# Replacements in a minibinder against the hemerythrin-like metal-binding domain protein of Orenia metallireducens

Target sequence: MIKWSSELELGYPEIDIHHRVFLKTINKFLQELDGGIDDLKENLENLLYFLTDYVETHFSEEEAIQKKINYSAYAEHKQTHQKLRDELEGLKRKYWELVHDSSDLFLLKLFISNLKEDLINRWIKHTKNEDQLIFLNYDEDAI

Starting binder: QSARRRYRELLLRMLDRFIRVSKARYDRARADGGFPPDPKTPDYYLKFLYNMFYDFLNDDDDDDDFFRDFRRRRRQ

The predicted pose of the binder on its target:
Amino acid sequence: MIKWSSELELGYPEIDIHHRVFLKTINKFLQELDGGIDDLKENLENLLYFLTDYVETHFSEEEAIQKKINYSAYAEHKQTHQKLRDELEGLKRKYWELVHDSSDLFLLKLFISNLKEDLINRWIKHTKNEDQLIFLNYDEDAI
Amino acid sequence: QSARRRYRELLLRMLDRFIRVSKARYDRARADGGFPPDPKTPDYYLKFLYNMFYDFLNDDDDDDDFFRDFRRRRRQ
């Protein structure tokens, strides 16, 4: 279970709801790992498509805010977003190669174990570190 | 109560955006033959989205946590 923490709160409701839904979706997936191989494939495929759409929705909203506030590191942050998209596409490709060659429950659980580490280490760290930099000086009164 | 309505509005807005983005993604993948085409129909994944967001709308414990953080954050 990945707990909600204040480091994920930015004070911008439209983005904070994205972070909440992301964590709830990951936690729901982690609670559904005891099914058979067909259930695991279905749940994992739904998660991978959710993450694809989350990245597009979340990054688009952040980039719109960055433009609104003239964020000085916009181009660098957009480049980081592209790197995260590419990493997700790589994970999806590895998944499809895995299920194309074999429907082995052990290998699928190993893939899921590696995915859990990647989600925790990269995406949550991105949320905590880079999203907070955008909102450090965001203040309703400053506008 | 007003915070609960705002939370629900944000969730429904997010769901609407996900539906739109997912349909655009599916159409692009079908046209381009890019990353291995989604082997499921769009209806299968859309059902997952509706069920998941419906569960979030009815989760009282998460609503309470979000409402506390939302109000506390705005006052800081």

Nothing here is measured in a laboratory: every structure and every effect is a computed prediction.

## The binder's loop and helix 2

The first variant combines F35P and Y44Q, and predicted binding is essentially unchanged. Binder Phe35, in a loop, lies against target Lys92, Arg93 and Trp96, while Tyr44 of helix 2 rests on target Glu42. Neither new residue keeps a steady contact, though binder Pro39 and Lys40 gain some nearby, which may compensate. The starting design remains the incumbent.

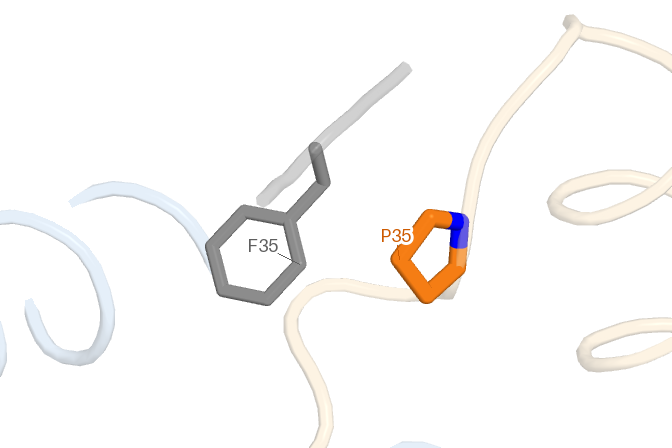
F35P, with no target residue close enough to draw; close-ups show old side chains in gray, new ones in orange and target residues in blue. Each close-up shows one of several predicted models, with close polar atoms joined by dashes; the discussion ignores those that don't recur across predictions.

With F56R and D69A, predicted binding is weaker. Binder Phe56 covers target Val21 and Lys24; arginine loses the valine and brings a positive charge close to the lysine, a plausible penalty. In helix 3, Ala69 still touches target Glu9 without the aspartate's like charge, so position 56 is the likelier cause.

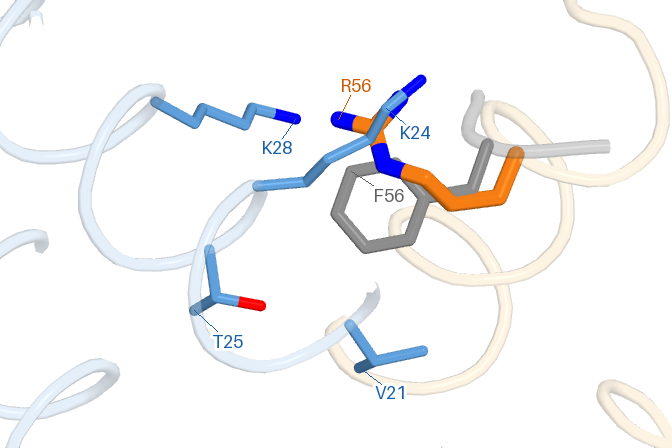
F56R with target Val21, Lys24, Thr25 and Lys28.

D38N with D65M performs on a par with the incumbent in silico. The binder's loop trades a hydrogen bond from Asp38 to target Tyr49 for one from Asn38 to target Glu45. Binder Met65 reaches target Trp4 where the aspartate had no stable partner, but this brings no net gain.

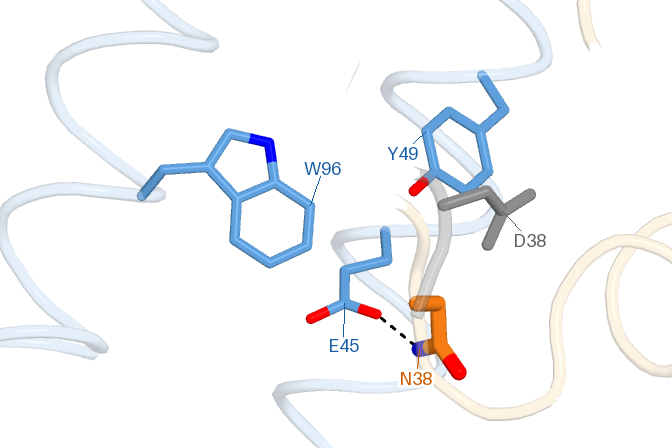
D38N with target Glu45, Tyr49 and Trp96.

## The surface around target Ile17 and Val21

The variant carrying M14F and F66L is predicted to bind more weakly. Phe14, in binder helix 1, keeps the methionine's contacts with target His18, Val21 and Tyr54 and adds Thr57. Binder Leu66 retains target Arg20 but exchanges Ile17 for Asp16, a poorer partner for a hydrocarbon side chain. Either that exchange or the rigid ring at 14 could be responsible.

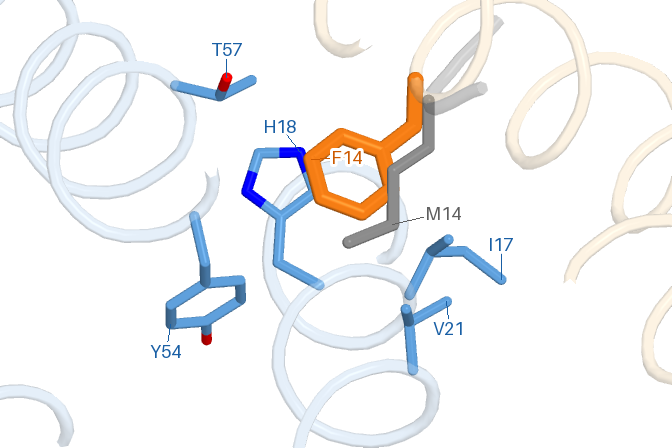
M14F with target Ile17, His18, Val21, Tyr54 and Thr57.

Pairing F35H with F66M makes no appreciable difference to predicted binding. Binder Met66 lies on target Ile17 and Arg20 as the phenylalanine does, so a flexible hydrophobic chain seems adequate here. Binder His35 gives up the patch around target Trp96, again suggesting that this loop contact is dispensable.

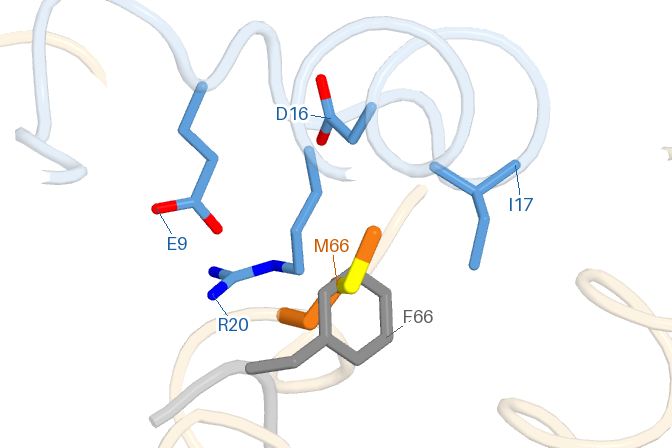
F66M with target Glu9, Asp16, Ile17 and Arg20.

S22P together with F56D underperforms severely in silico. No reliable pose emerges, so the new contacts are unknown. Binder Ser22 only grazes target Asp53, but proline there could disrupt helix 1. Aspartate at 56 would also put a charge where the ring covers target Val21.

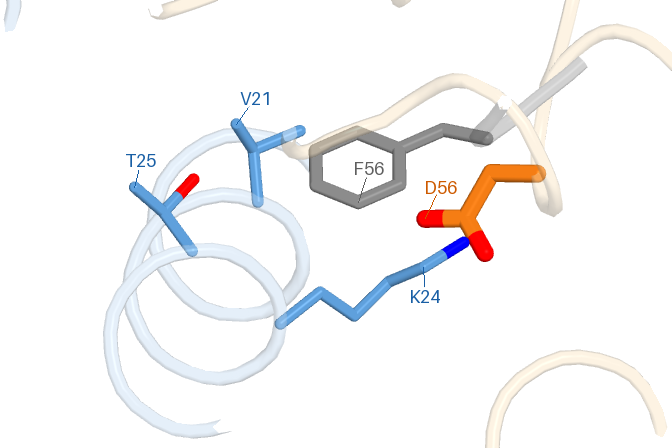
F56D laid onto the incumbent's pose, with target Val21, Lys24 and Thr25.

## The surface around target Phe50 and Asp53

For R25L and D69L, predicted binding stays about level. Binder Arg25 forms a salt bridge with target Asp53 and lies along Tyr49 and Thr52; leucine keeps only Thr52. Binder Leu69 leaves target Glu9, removing a pairing of like charges. The pose moves, and a new backbone hydrogen bond between binder Ser22 and target Asp53 may help offset the lost bridge.

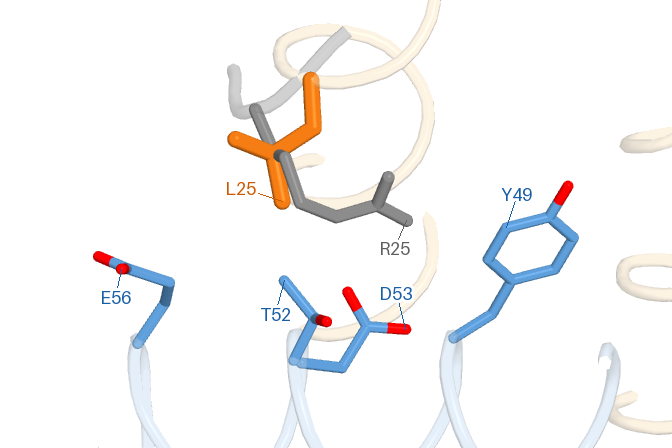
R25L with target Tyr49, Thr52, Asp53 and Glu56.

L10M and Y45L give much weaker predicted binding. Binder Met10 preserves the leucine's contacts with target Pro13, Glu14 and Ile17, which points suspicion at position 45. There the tyrosine sits against target Tyr49, Phe50 and Asp53 and hydrogen-bonds to Asp53 and the backbone of the other two. Leucine, shorter and without a hydroxyl, retains only the packing on Tyr49, and the pose changes.

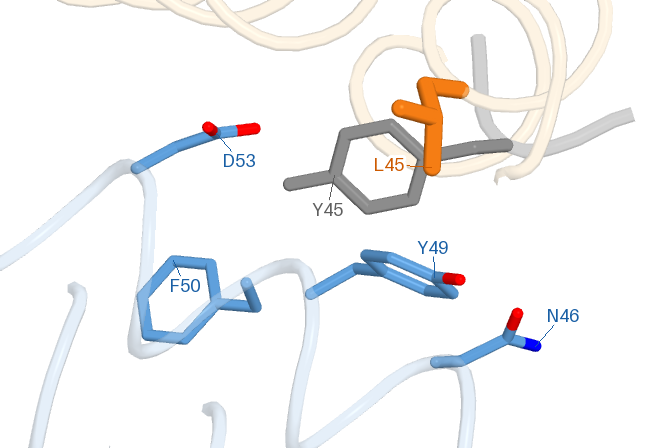
Y45L with target Asn46, Tyr49, Phe50 and Asp53.

A variant with F18M and F35P matches the incumbent in silico. Met18, in binder helix 1, meets the same target residues as the phenylalanine: Phe50, Asp53, Tyr54 and Thr57. Hydrophobic bulk therefore seems to matter more here than aromaticity. Binder Pro35 once more abandons the loop's contacts at no evident cost.

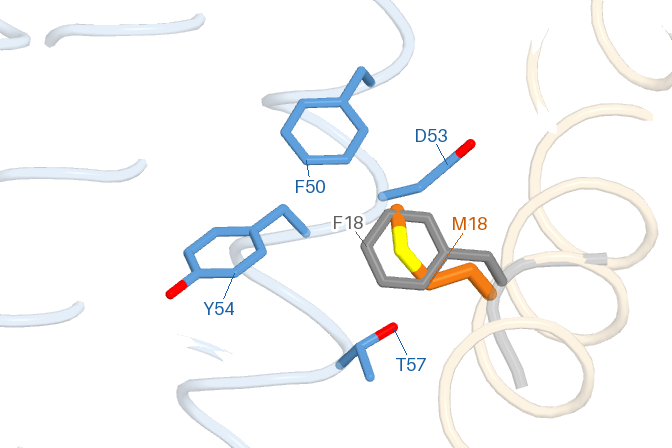
F18M with target Phe50, Asp53, Tyr54 and Thr57.

When R6H accompanies R25D, predicted binding is weaker. Binder His6 just brushes target Pro13, where the arginine had no lasting contact. Binder Asp25 loses all of Arg25's partners, and binder Asp62 loses its salt bridge to target Lys24. Since leucine at 25 is tolerated, the missing arginine alone is an unlikely explanation; a negative charge facing the acidic target Asp53 fits better.

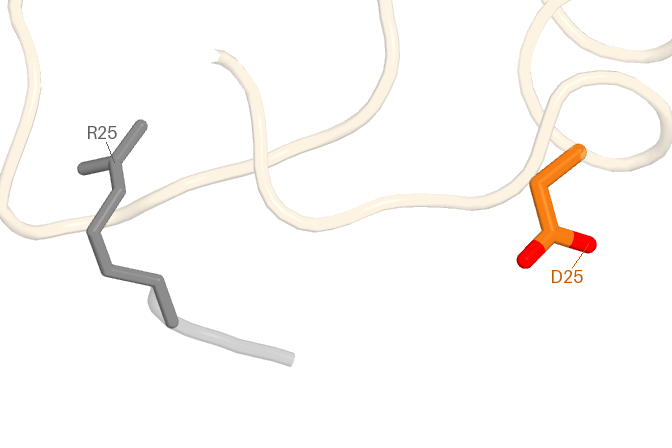
R25D, with no target residue close enough to draw.

## The binder's outer helices

L11M plus F70V leaves predicted binding much as it was. In binder helix 1, Met11 keeps target Ile17 and extends to Val21. In helix 3, the smaller Val70 no longer reaches target Pro13. These modest changes may cancel, or both may be unimportant.

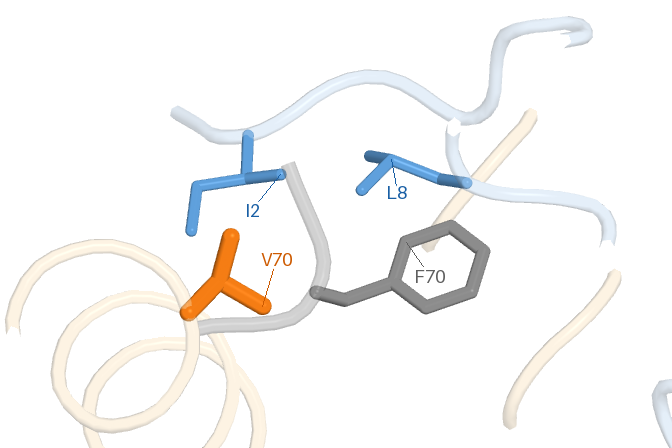
F70V with target Ile2 and Leu8.

## Helix 2 between target Lys24 and Phe50

With F48A and L49Q, the binder is predicted to bind far more weakly. Its Phe48 rests on target Asn46, which alanine scarcely reaches. Binder Gln49 skims target Tyr49, Phe50 and Asp53, replacing a leucine in light contact with Phe50, and binder Tyr45 loses its packing on that same ring. Removing two hydrophobic side chains probably loosens this cluster.

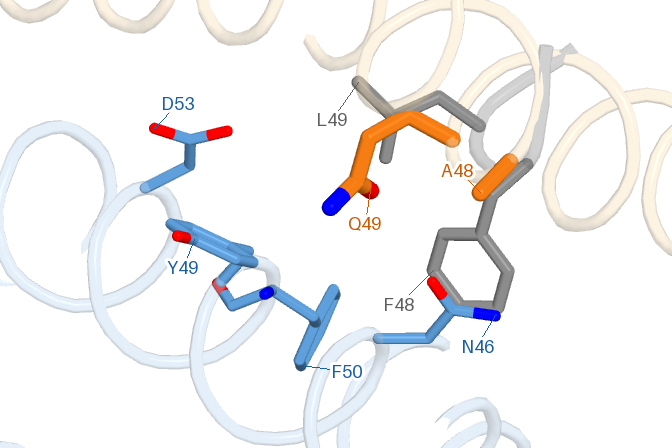
F48A and L49Q with target Asn46, Tyr49, Phe50 and Asp53.

The combination of T41R and F56V outperforms the incumbent in silico and takes its place. Binder Thr41 has no steady partner, whereas the long, positive Arg41 forms a salt bridge with target Glu45. Binder Val56 stays on target Lys24, giving up Val21 but introducing no charge. The pose adjusts, bringing binder Phe48 onto target Phe50 and binder Met14 from target Tyr54 to Ile17. The salt bridge is an attractive explanation, but neither replacement is tested alone.

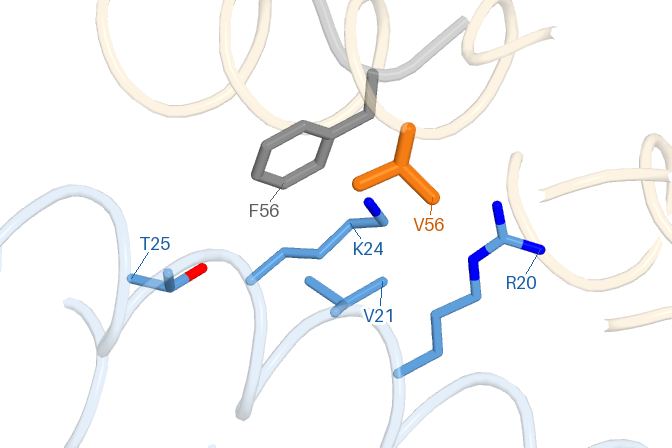
F56V with target Arg20, Val21, Lys24 and Thr25.

Adding P36L and F48L to this incumbent makes predicted binding much weaker. Binder position 36 merely swaps a glancing contact with target Tyr49 for one with Lys92. Binder Leu48 keeps target Asn46 but loses Phe50, and the pose shifts. Both variants lacking Phe48 fare badly, which suggests that its large ring matters, although each carries a second replacement.

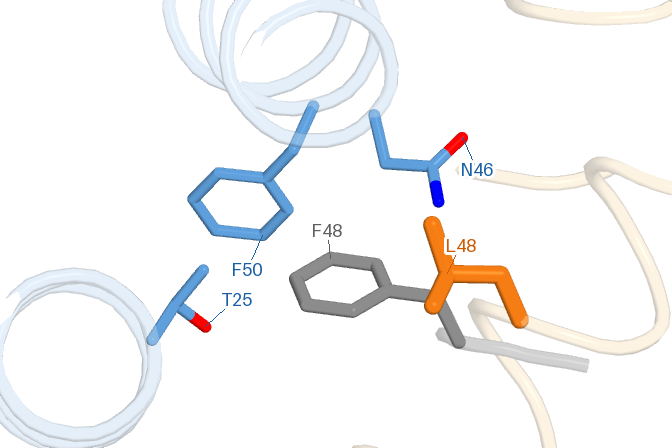
F48L with target Thr25, Asn46 and Phe50.

## The surface around target Glu14 and Arg20

Predicted binding holds steady with R13L and F66L. Binder Leu13 forfeits the arginine's salt bridge to target Glu14. Binder Phe66, which in this incumbent lies on target Asp16 and Arg20, gives way to a leucine touching only Arg20. Neither lost contact appears essential.

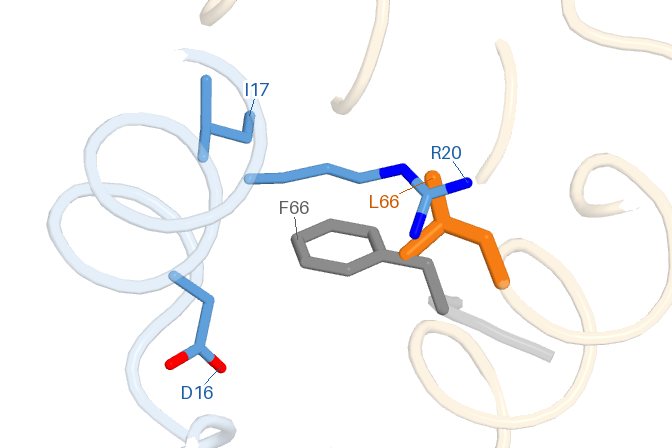
F66L with target Asp16, Ile17 and Arg20.

Y7W and R72F likewise have no clear effect on predicted binding. In a shifted pose, binder Trp7 covers target Ile17 and Arg20 as the tyrosine does, but without its hydrogen bond to Arg20. Ring packing may be the main contribution here. Binder position 72 has no stable target contact with either side chain.

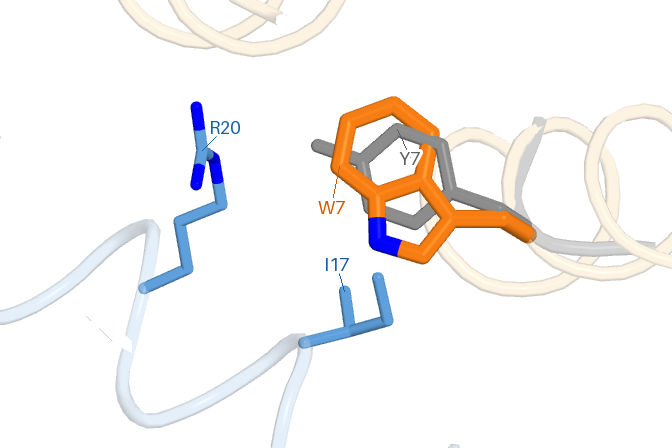
Y7W with target Ile17 and Arg20.

## The acidic patch at target Glu42

The variant with P36D and Y44R is predicted to bind more tightly and becomes the incumbent. Binder Tyr44 only skirts target Glu42 and Asn46, whereas Arg44 lies against Glu42 and forms a salt bridge with it. Binder Arg41 also gains a bridge to that glutamate and packing on target Tyr49. Binder Asp36 loses the proline's faint contact and makes no steady one, so charge pairing at this patch is the likelier source of the gain, though an indirect loop effect is possible.

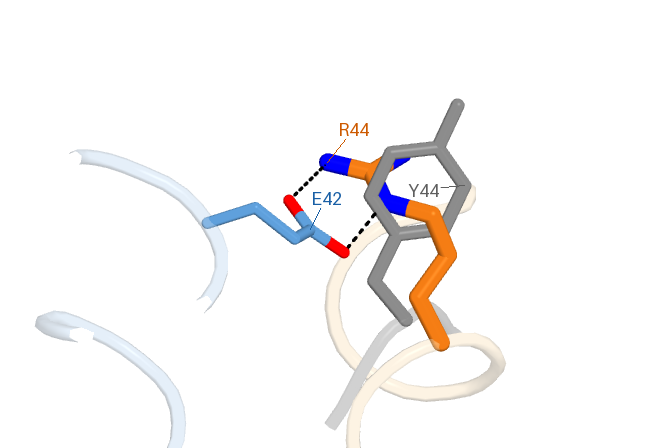
Y44R with target Glu42.

## Helix 1 against target His18

M14F paired with L46K underperforms in silico. Binder Phe14 keeps target His18 and Val21, gains Tyr54 and Thr57, and loses Ile17. The pose shifts, and binder Tyr7, Arg41 and Arg74 each lose a target contact. Binder position 46 has no steady partner before or after, though lysine could affect the fold. Both Phe14 variants have weaker predicted binding, while Leu66, its earlier companion, is tolerated elsewhere, so the ring probably fits less well than flexible methionine.

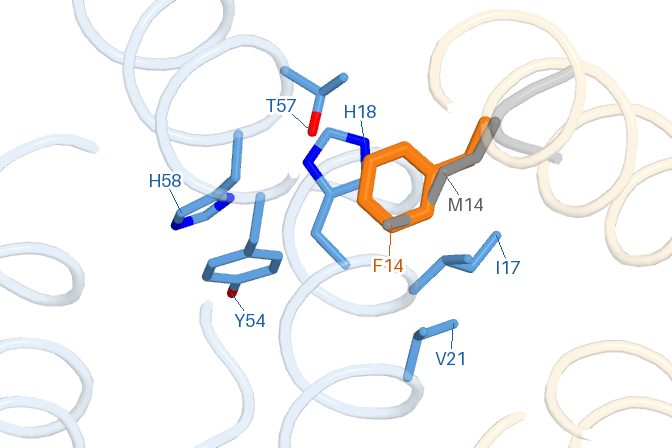
M14F with target Ile17, His18, Val21, Tyr54, Thr57 and His58.

## What the predictions favor

The best design carries P36D, T41R, Y44R and F56V, has a confidently modelled interface, and outperforms the starting binder in silico.

Final binder: QSARRRYRELLLRMLDRFIRVSKARYDRARADGGFDPDPKRPDRYLKFLYNMFYDVLNDDDDDDDFFRDFRRRRRQ

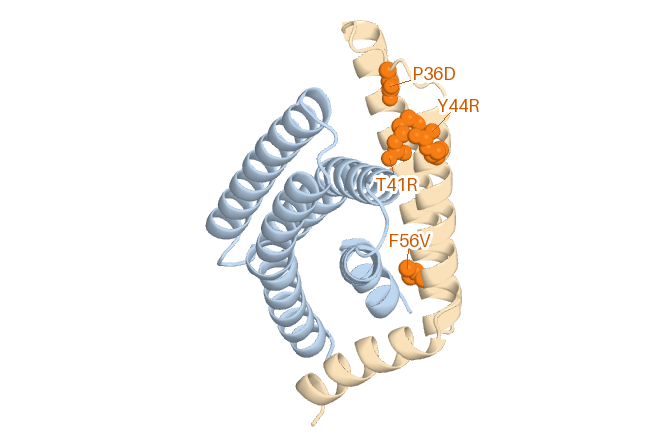
The final complex, with the target in pale blue, the binder in pale orange and side chains that differ from the start as orange spheres.

Because all replacements come in pairs, preferences at single positions are inferences. The predictions favor an aromatic center on binder helix 2: Tyr45, which packs and hydrogen-bonds at target Tyr49, Phe50 and Asp53, and Phe48 against target Asn46 and Phe50. Beside it, arginines at binder positions 41 and 44 complement target Glu42 and Glu45.

On helix 1, they favor methionine at 14 against target Ile17, His18 and Val21, and a sizeable hydrophobic residue at 18, either phenylalanine or methionine. Binder position 56, facing target Val21 and Lys24, suits an uncharged hydrophobic side chain, and valine is enough. Binder positions 7, 13, 35, 66 and 70 appear more permissive.

The predictions argue against smaller side chains at binder positions 45 and 48, phenylalanine at 14, aspartate at 25 and either charge at 56. Proline at 22 and a polar residue at 49 also warrant caution. Extra contacts alone do not ensure stronger predicted binding; the designs that gain keep the aromatic center and add positive charge opposite the target's acidic patch.